Interviewer: The target is the leucine-rich repeat-containing N-terminal plant-type domain-containing protein from Hibiscus trionum.

Target sequence: MANIFLNSALLVIIHFSVSTFSVKSTTILTDQLALLAFKDNIIHDSENVLTTNWSASFPVCNWFGVSCGSKHRRVAALNLTGLQLVGTLPPHLGNLSFLSLLSVRYNRFHGRLKIDKD

Starting minibinder: MSDEELKEKIDREMVRAFLKFYLESGDVDEADLEEIKYMLKVLDELEAEDENGYKEIYKEYKEKLKKELEELEK

Backbone model:
């Protein structure tokens, strides 16, 4: 009975590309997705620093303000000091498990749980 | 543990505290001073609970945060 449910139509749905080949690639992809979520929460990037540079077509370790650890090759630092960015710090930033330096000073960030909606 | 390992541990804990503060407080504009005060509190708690809490590394971290606090109060 379950074998009939796994017919060609279900196989076509499952056939979409799943391109994770190693644990290391999967883990850096987690870092990339977290930073793209952060980028999506930036309302204003007046100098287009992140808008143009933070692209899924470039290695995340080469993104502006992003540094990866030499040993683990995961995102270890995010330095966006003084870029006049406006936006929120989404919970996805917590997925950067190796992050040991985060500098967002001299910008206009706020948390997602903002109570004041003026 | 080595000084470098302790620094890495503290650095990750400070980032975690920062993110927790912003997610729970919700207002960065009014929380810049309160964020640093919260981080100093977290650092005091880490120092008190860490068997390596007597090391000068904790003092160095506190001095950096106090300097940032002074800059924000200008």
């Amino acid at each position: 009975m379950a074998n009939i449910f796994l017919n060609s139509a279900l196989l076509v749905i499952i056939h979409f590309s799943v391109s994770t080949f190693s644990v290391k690639s999967t883990t850096i992809l987690t870092d990339q997705l977290a930073l793209l979520a952060f980028k999506d929460n930036i309302i204003h990037d007046s100098e287009n620093v992140l808008t143009t540079n933070w692209s899924a077509s470039f290695p995340v370790c080469n993104w502006f303000g992003v540094s990866c650890g030499s040993k683990h090759r995961r995102v270890a630092a995010l330095n966006l000091t003084g870029l006049q960015l406006v936006g929120t710090l989404p919970p996805h930033l917590g997925n950067l498990s190796f992050l040991s330096l985060l500098s967002v000073r001299y910008n206009r960030f706020h948390g997602r749980l903002k109570i004041d909606k003026d | 543990m080595s000084d470098e390992e302790l620094k890495e541990k503290i650095d990750r804990e400070m980032v975690r505290a920062f993110l927790k503060f912003y997610l729970e407080s919700g207002d960065v504009d009014e929380a810049d001073l309160e964020e640093i005060k919260y981080m100093l509190k977290v650092l005091d708690e880490l120092e008190a609970e860490d068997e390596n809490g007597y090391k000068e590394i904790y003092k160095e971290y506190k001095e950096k945060l106090k300097k940032e606090l002074e800059e924000l109060e200008k």

Designer: Every structure and effect described here comes from computational prediction, not measurement.

Interviewer: What does E13M do in the binder's first helix?

Designer: It is predicted to improve binding and becomes the reference, the design to beat. Neither glutamate nor methionine touches the target steadily here, so although the pose shifts, contacts do not explain the gain.

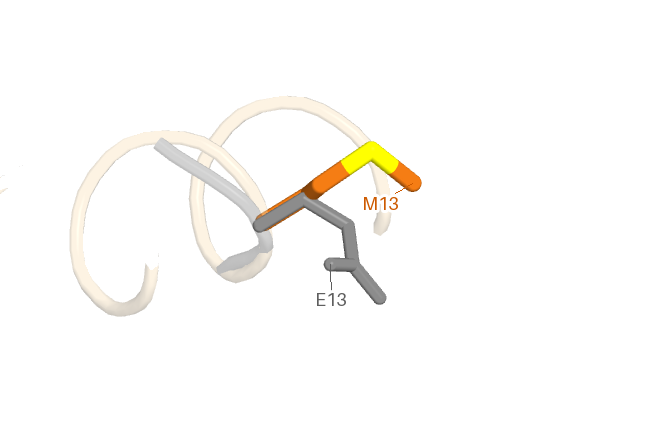
E13M, with the old side chain gray and the new orange; target residues, blue in close-ups, are too distant to appear. Each close-up shows one of several predicted models, with close polar atoms joined by dashes; the description keeps to bonds found in a majority of the models.

Interviewer: And E8I+D11T+Y22F+D32E?

Designer: The modelled interface deteriorates sharply, leaving no reliable pose, and the reference stays. There, binder Y22 hydrogen-bonds to the backbone of target L89, H110 and G111, which phenylalanine's side chain cannot do. That is a plausible cause, but the other mutations also alter contacts: D11 rests on target S100, D32 pairs with target R105, and E8 grazes the surface.

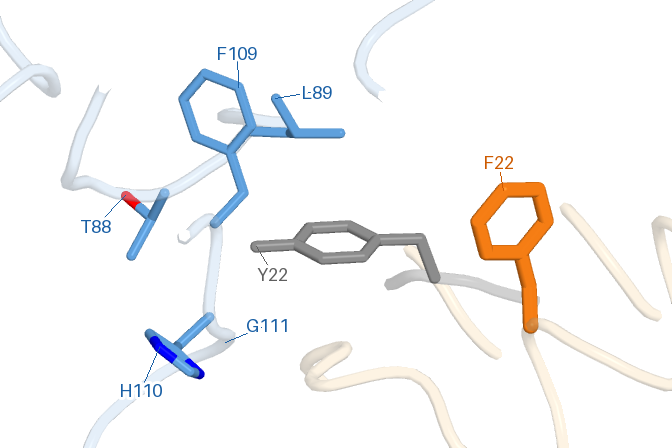
Y22F overlaid on the earlier pose, with target T88, L89, F109, H110 and G111.

Interviewer: How does L23F+Y38F fare?

Designer: It outperforms the reference in silico and replaces it. Binder L23 touches target P91, whereas the larger phenylalanine covers both P90 and P91, and binder V28 gains contact with target V104. Aromatic rings stack well on prolines, which may explain the gain, though Y38F could contribute without a steady contact.

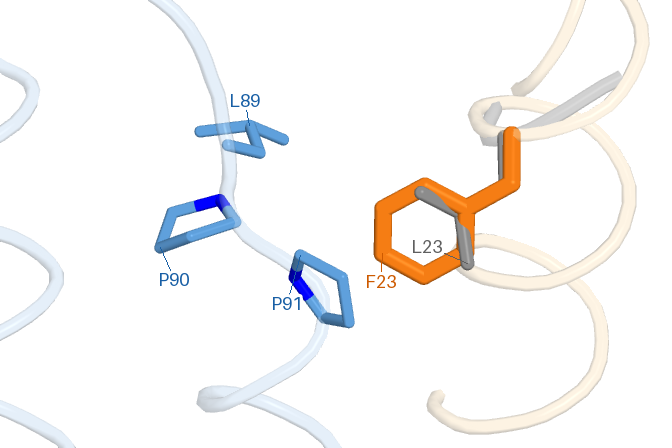
L23F, with the old binder overlaid on the new pose, beside target L89, P90 and P91.

Interviewer: What about D32I+A48K, in helix 2?

Designer: The calculation favors it, and both mutations are kept. Binder I32 still lies against target R105, but that arginine loses its salt bridges to binder D32 and E68. Isoleucine may suit the arginine's hydrocarbon stem. Position 48 has no lasting contact either way, and its share is unknown.

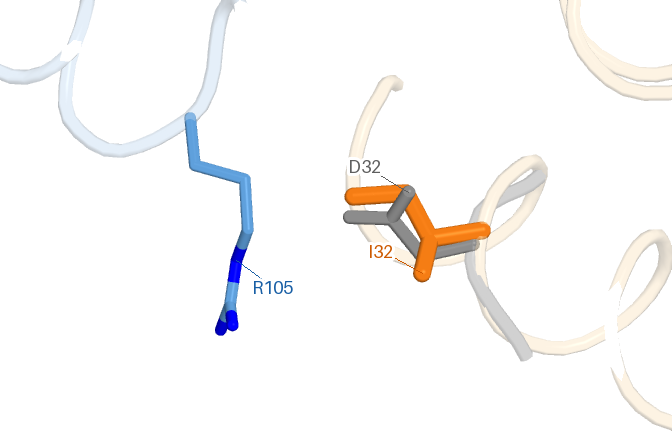
D32I beside target R105.

Interviewer: What happens with E45I+N52R?

Designer: Predicted binding is essentially unchanged, so the reference stands. The binder loses E45's light touch on target A9, loop residue N52's hydrogen bond to the target F5 backbone, and the packing of V42 and L46 against target I13 and L10. These contacts appear dispensable.

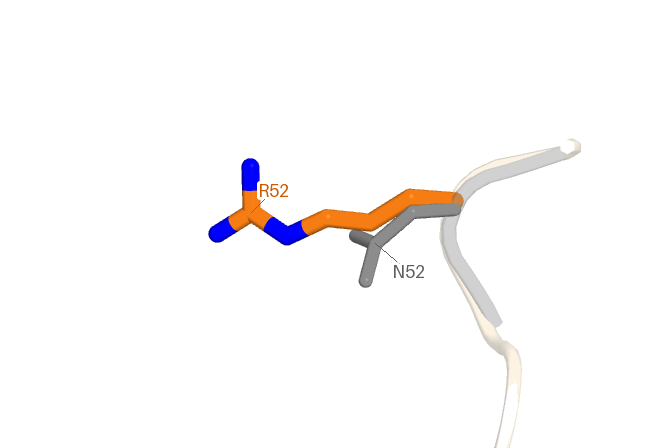
N52R, with the old binder overlaid on the new pose and no target residue within range.

Interviewer: And D11T+F23L+F38A+Y58F?

Designer: This variant is predicted to bind far more weakly and is dropped, with no trustworthy pose. It removes the binder's F23 ring from target F21, P90 and P91, while F38 and Y58 only brush target F16 and L10. Losing that ring may matter, but D11T has now appeared in two collapses and is also suspect.

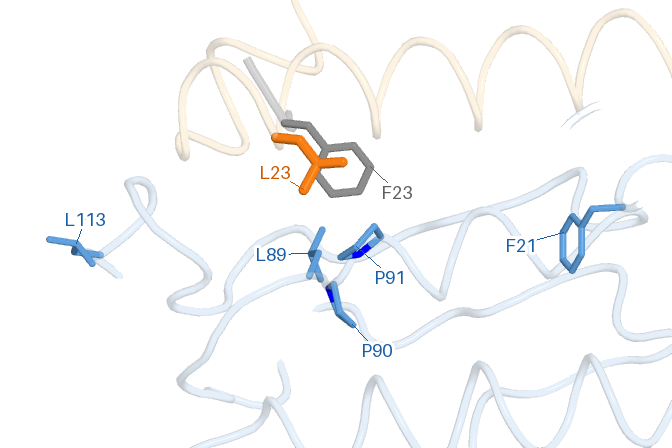
F23L with target F21, L89, P90, P91 and L113.

Interviewer: What does A17H+E45P do?

Designer: It performs about like the reference in silico and is not kept. The pose moves, faint contacts with target F16 and A9 vanish, and binder V42 and L46 again disengage. Proline usually strains a helix, so this part of helix 2 probably contributes little.

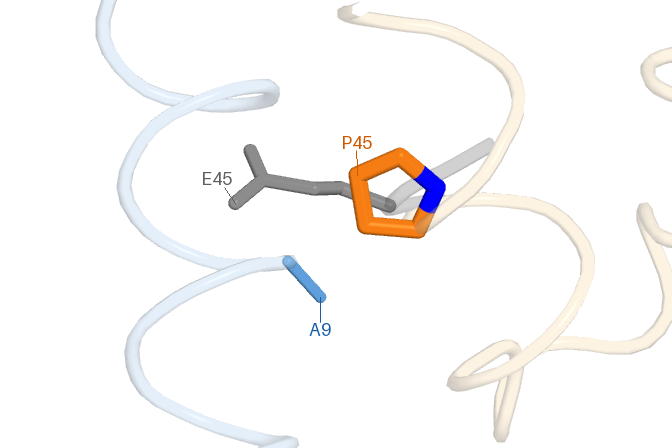
E45P near target A9.

Interviewer: How about A17R+D29Y+Y54S+Y58E?

Designer: The calculation strongly disfavors it and cannot place the binder reliably, so the reference holds. Binder A17, D29 and Y58 only skim target F16, R105 and L10, and Y54 has no steady contact. Replacing two helix 3 tyrosines with smaller polar residues might weaken the binder's own fold, but no mutation is isolated.

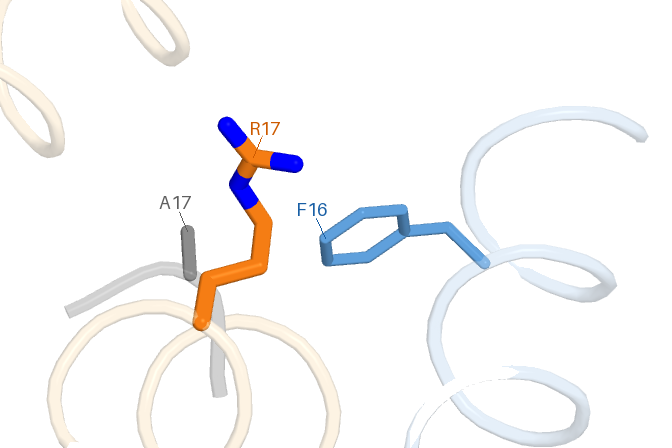
A17R overlaid on the earlier pose, near target F16.

Interviewer: And L33I alone?

Designer: The modelled interface is about as good as before, and L33 stays. Neither isomer steadily reaches the target from helix 2. Binder Y22 gains packing against target H110, without evident benefit.

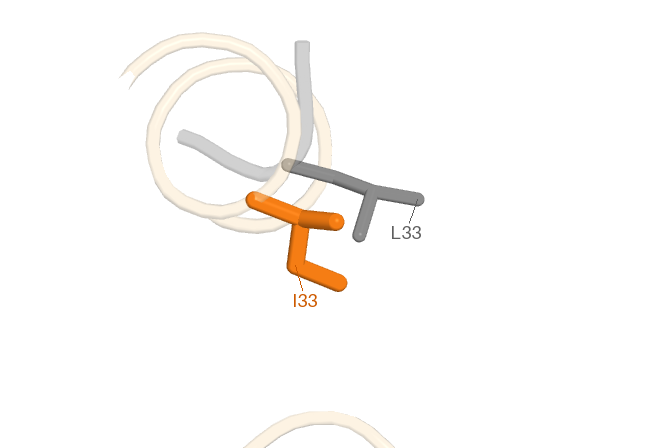
L33I, with no target residue near enough to draw.

Interviewer: What about D11N?

Designer: It leaves predicted binding about level and is not adopted. Aspartate and the similarly sized asparagine both sit against target S100, suggesting that the charge is unnecessary. Binder V42 lets go of target I13.

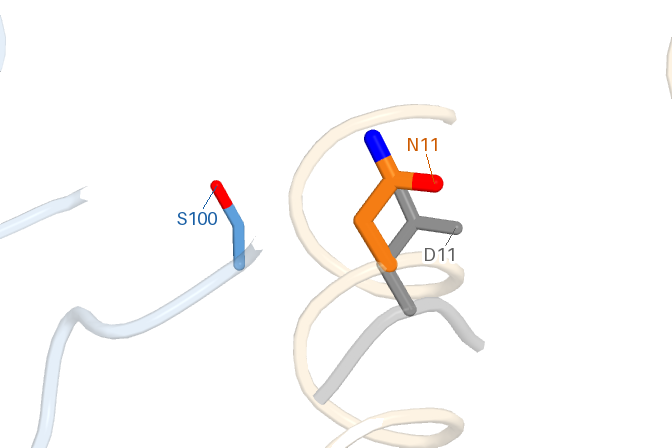
D11N beside target S100.

Interviewer: How does M13V+E45W compare?

Designer: The calculation has no clear preference, so the reference remains. Binder M13 by now touches target I13 and F16, and the shorter valine keeps only I13. Tryptophan spreads over target A9 and V12, while binder L46 leaves target L10. These changes may cancel, or this patch may matter little.

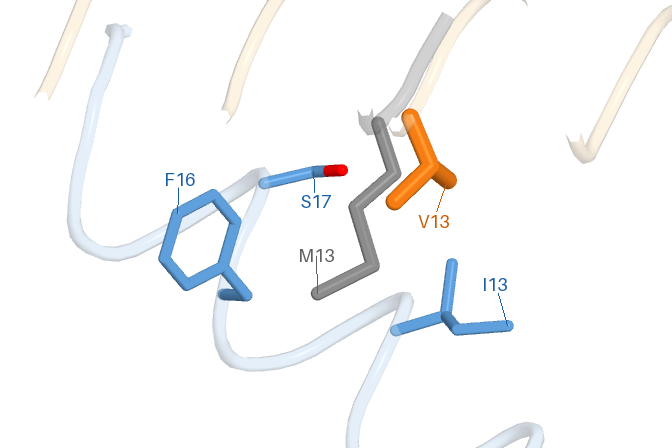
M13V with target I13, F16 and S17.

Interviewer: And V15L+D29E?

Designer: It is predicted to impair binding severely and is discarded, with no dependable pose. Binder V15 nestles against target L99, S100, L101 and L102, whereas D29 hardly reaches target R105. Leucine is plausibly too long for that snug site, although D29E cannot be excluded.

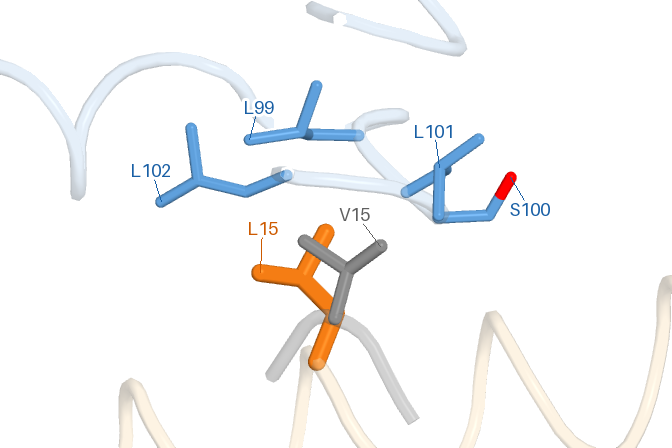
V15L with target L99, S100, L101 and L102.

Interviewer: What comes of R12Q+E24Q?

Designer: It underperforms in silico and is set aside. Binder Q12 still meets target F98 and S100, as arginine does, and position 24 has no steady contact either way. Binder V28 loses target V104. That loss or the altered charges could be responsible.

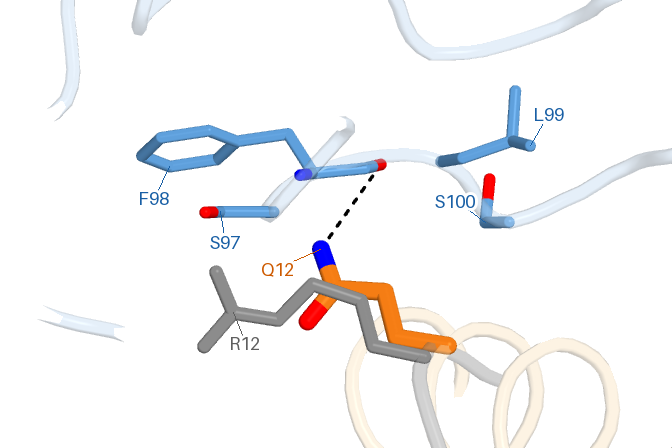
R12Q with target S97, F98, L99 and S100.

Interviewer: What about E4D+E8D+D11N+K20M, all in helix 1?

Designer: This variant is predicted to bind more tightly and becomes the reference. Binder position 4 has no steady contact, position 8 trades a faint touch on target H72 for one on S100, and N11 keeps target S100. The pose shifts, position 20 leaves target F16, and binder M13, V42 and L46 release target I13 and L10. These contacts do not explain the gain, and since D11N alone is neutral, the other mutations are probably involved.

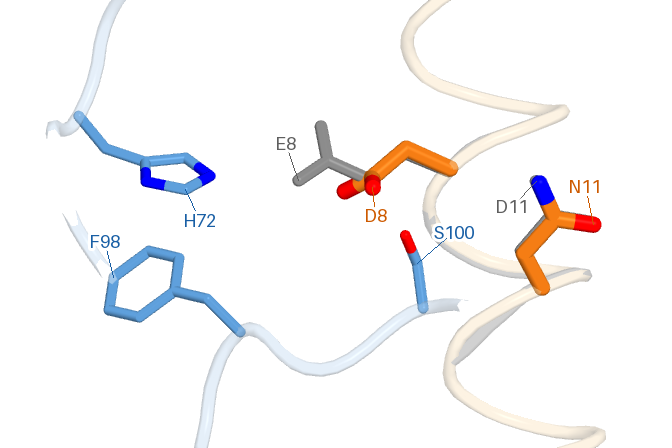
D11N and E8D with target H72, F98 and S100.

Interviewer: And E45I by itself?

Designer: It makes no appreciable difference in silico, so E45 stays. Neither side chain holds a target contact in this pose, consistent with the earlier tolerance at this position.

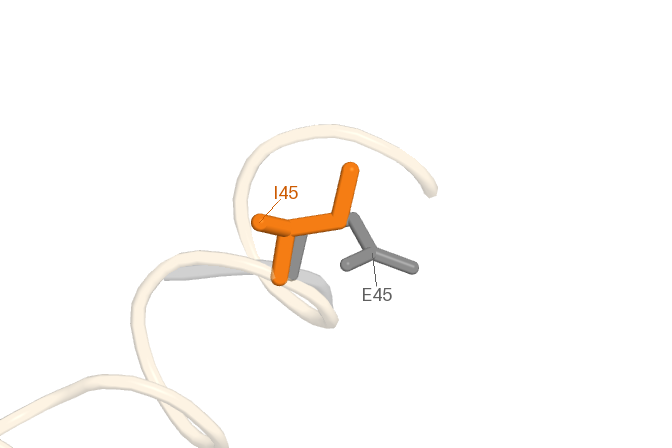
E45I, with no target residue close enough to show.

Interviewer: What does S25Y+E35R do?

Designer: The modelled interface improves, and both mutations are kept. Neither binder position, 25 in helix 1 or 35 in helix 2, contacts the target steadily before or after, so the cause is unclear.

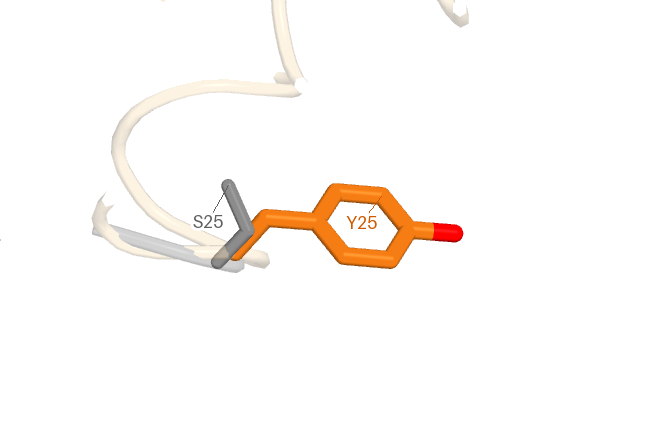
S25Y, with the old binder overlaid on the new pose and no target residue within range.

Interviewer: Which design is best overall?

Designer: That latest variant, carrying E4D+E8D+D11N+E13M+K20M+L23F+S25Y+D32I+E35R+Y38F+A48K. It far outperforms the start in silico, and its interface is predicted with confidence.

Its sequence is: MSDDELKDKINRMMVRAFLMFYFEYGDVDEAILERIKFMLKVLDELEKEDENGYKEIYKEYKEKLKKELEELEK

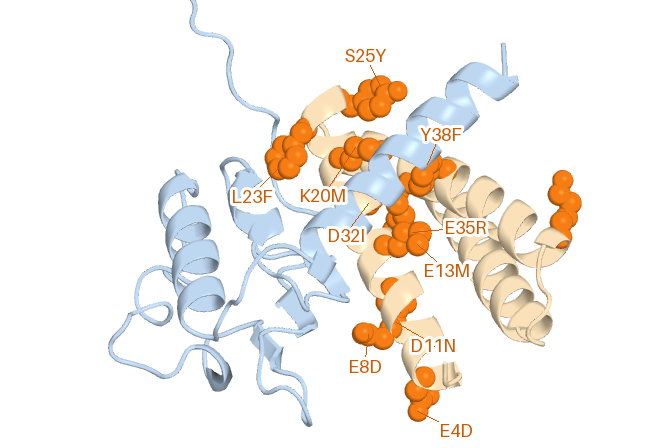
The final complex, with the target pale blue, the binder pale orange and side chains that differ from the start as orange spheres.

Interviewer: What does this target want from a binder?

Designer: The predictions favor a hydrophobic face on helix 1: compact V15 against target L99 to L102, F18 against target L89, L102 and V104, L19 against target L93 and L102, and aromatic F23 over target P90 and P91. Binder Y22 adds hydrogen bonds to the backbone of target L89 and H110, and G26 pairs backbone to backbone with target G111.

At the edges, they favor binder R12 by target F98 and S100, and accept aspartate or asparagine at 11. Helix 2 supplies V28 for target V104, F38 for target A9, and both nonpolar I32 and a D29 salt bridge for target R105. Binder position 45 tolerates varied side chains.

They argue against enlarging binder V15, removing Y22's hydroxyl or F23's ring, placing threonine at 11, or replacing R12, D29 or the helix 3 tyrosines. Each warning is an inference, because each comes from variants with several mutations.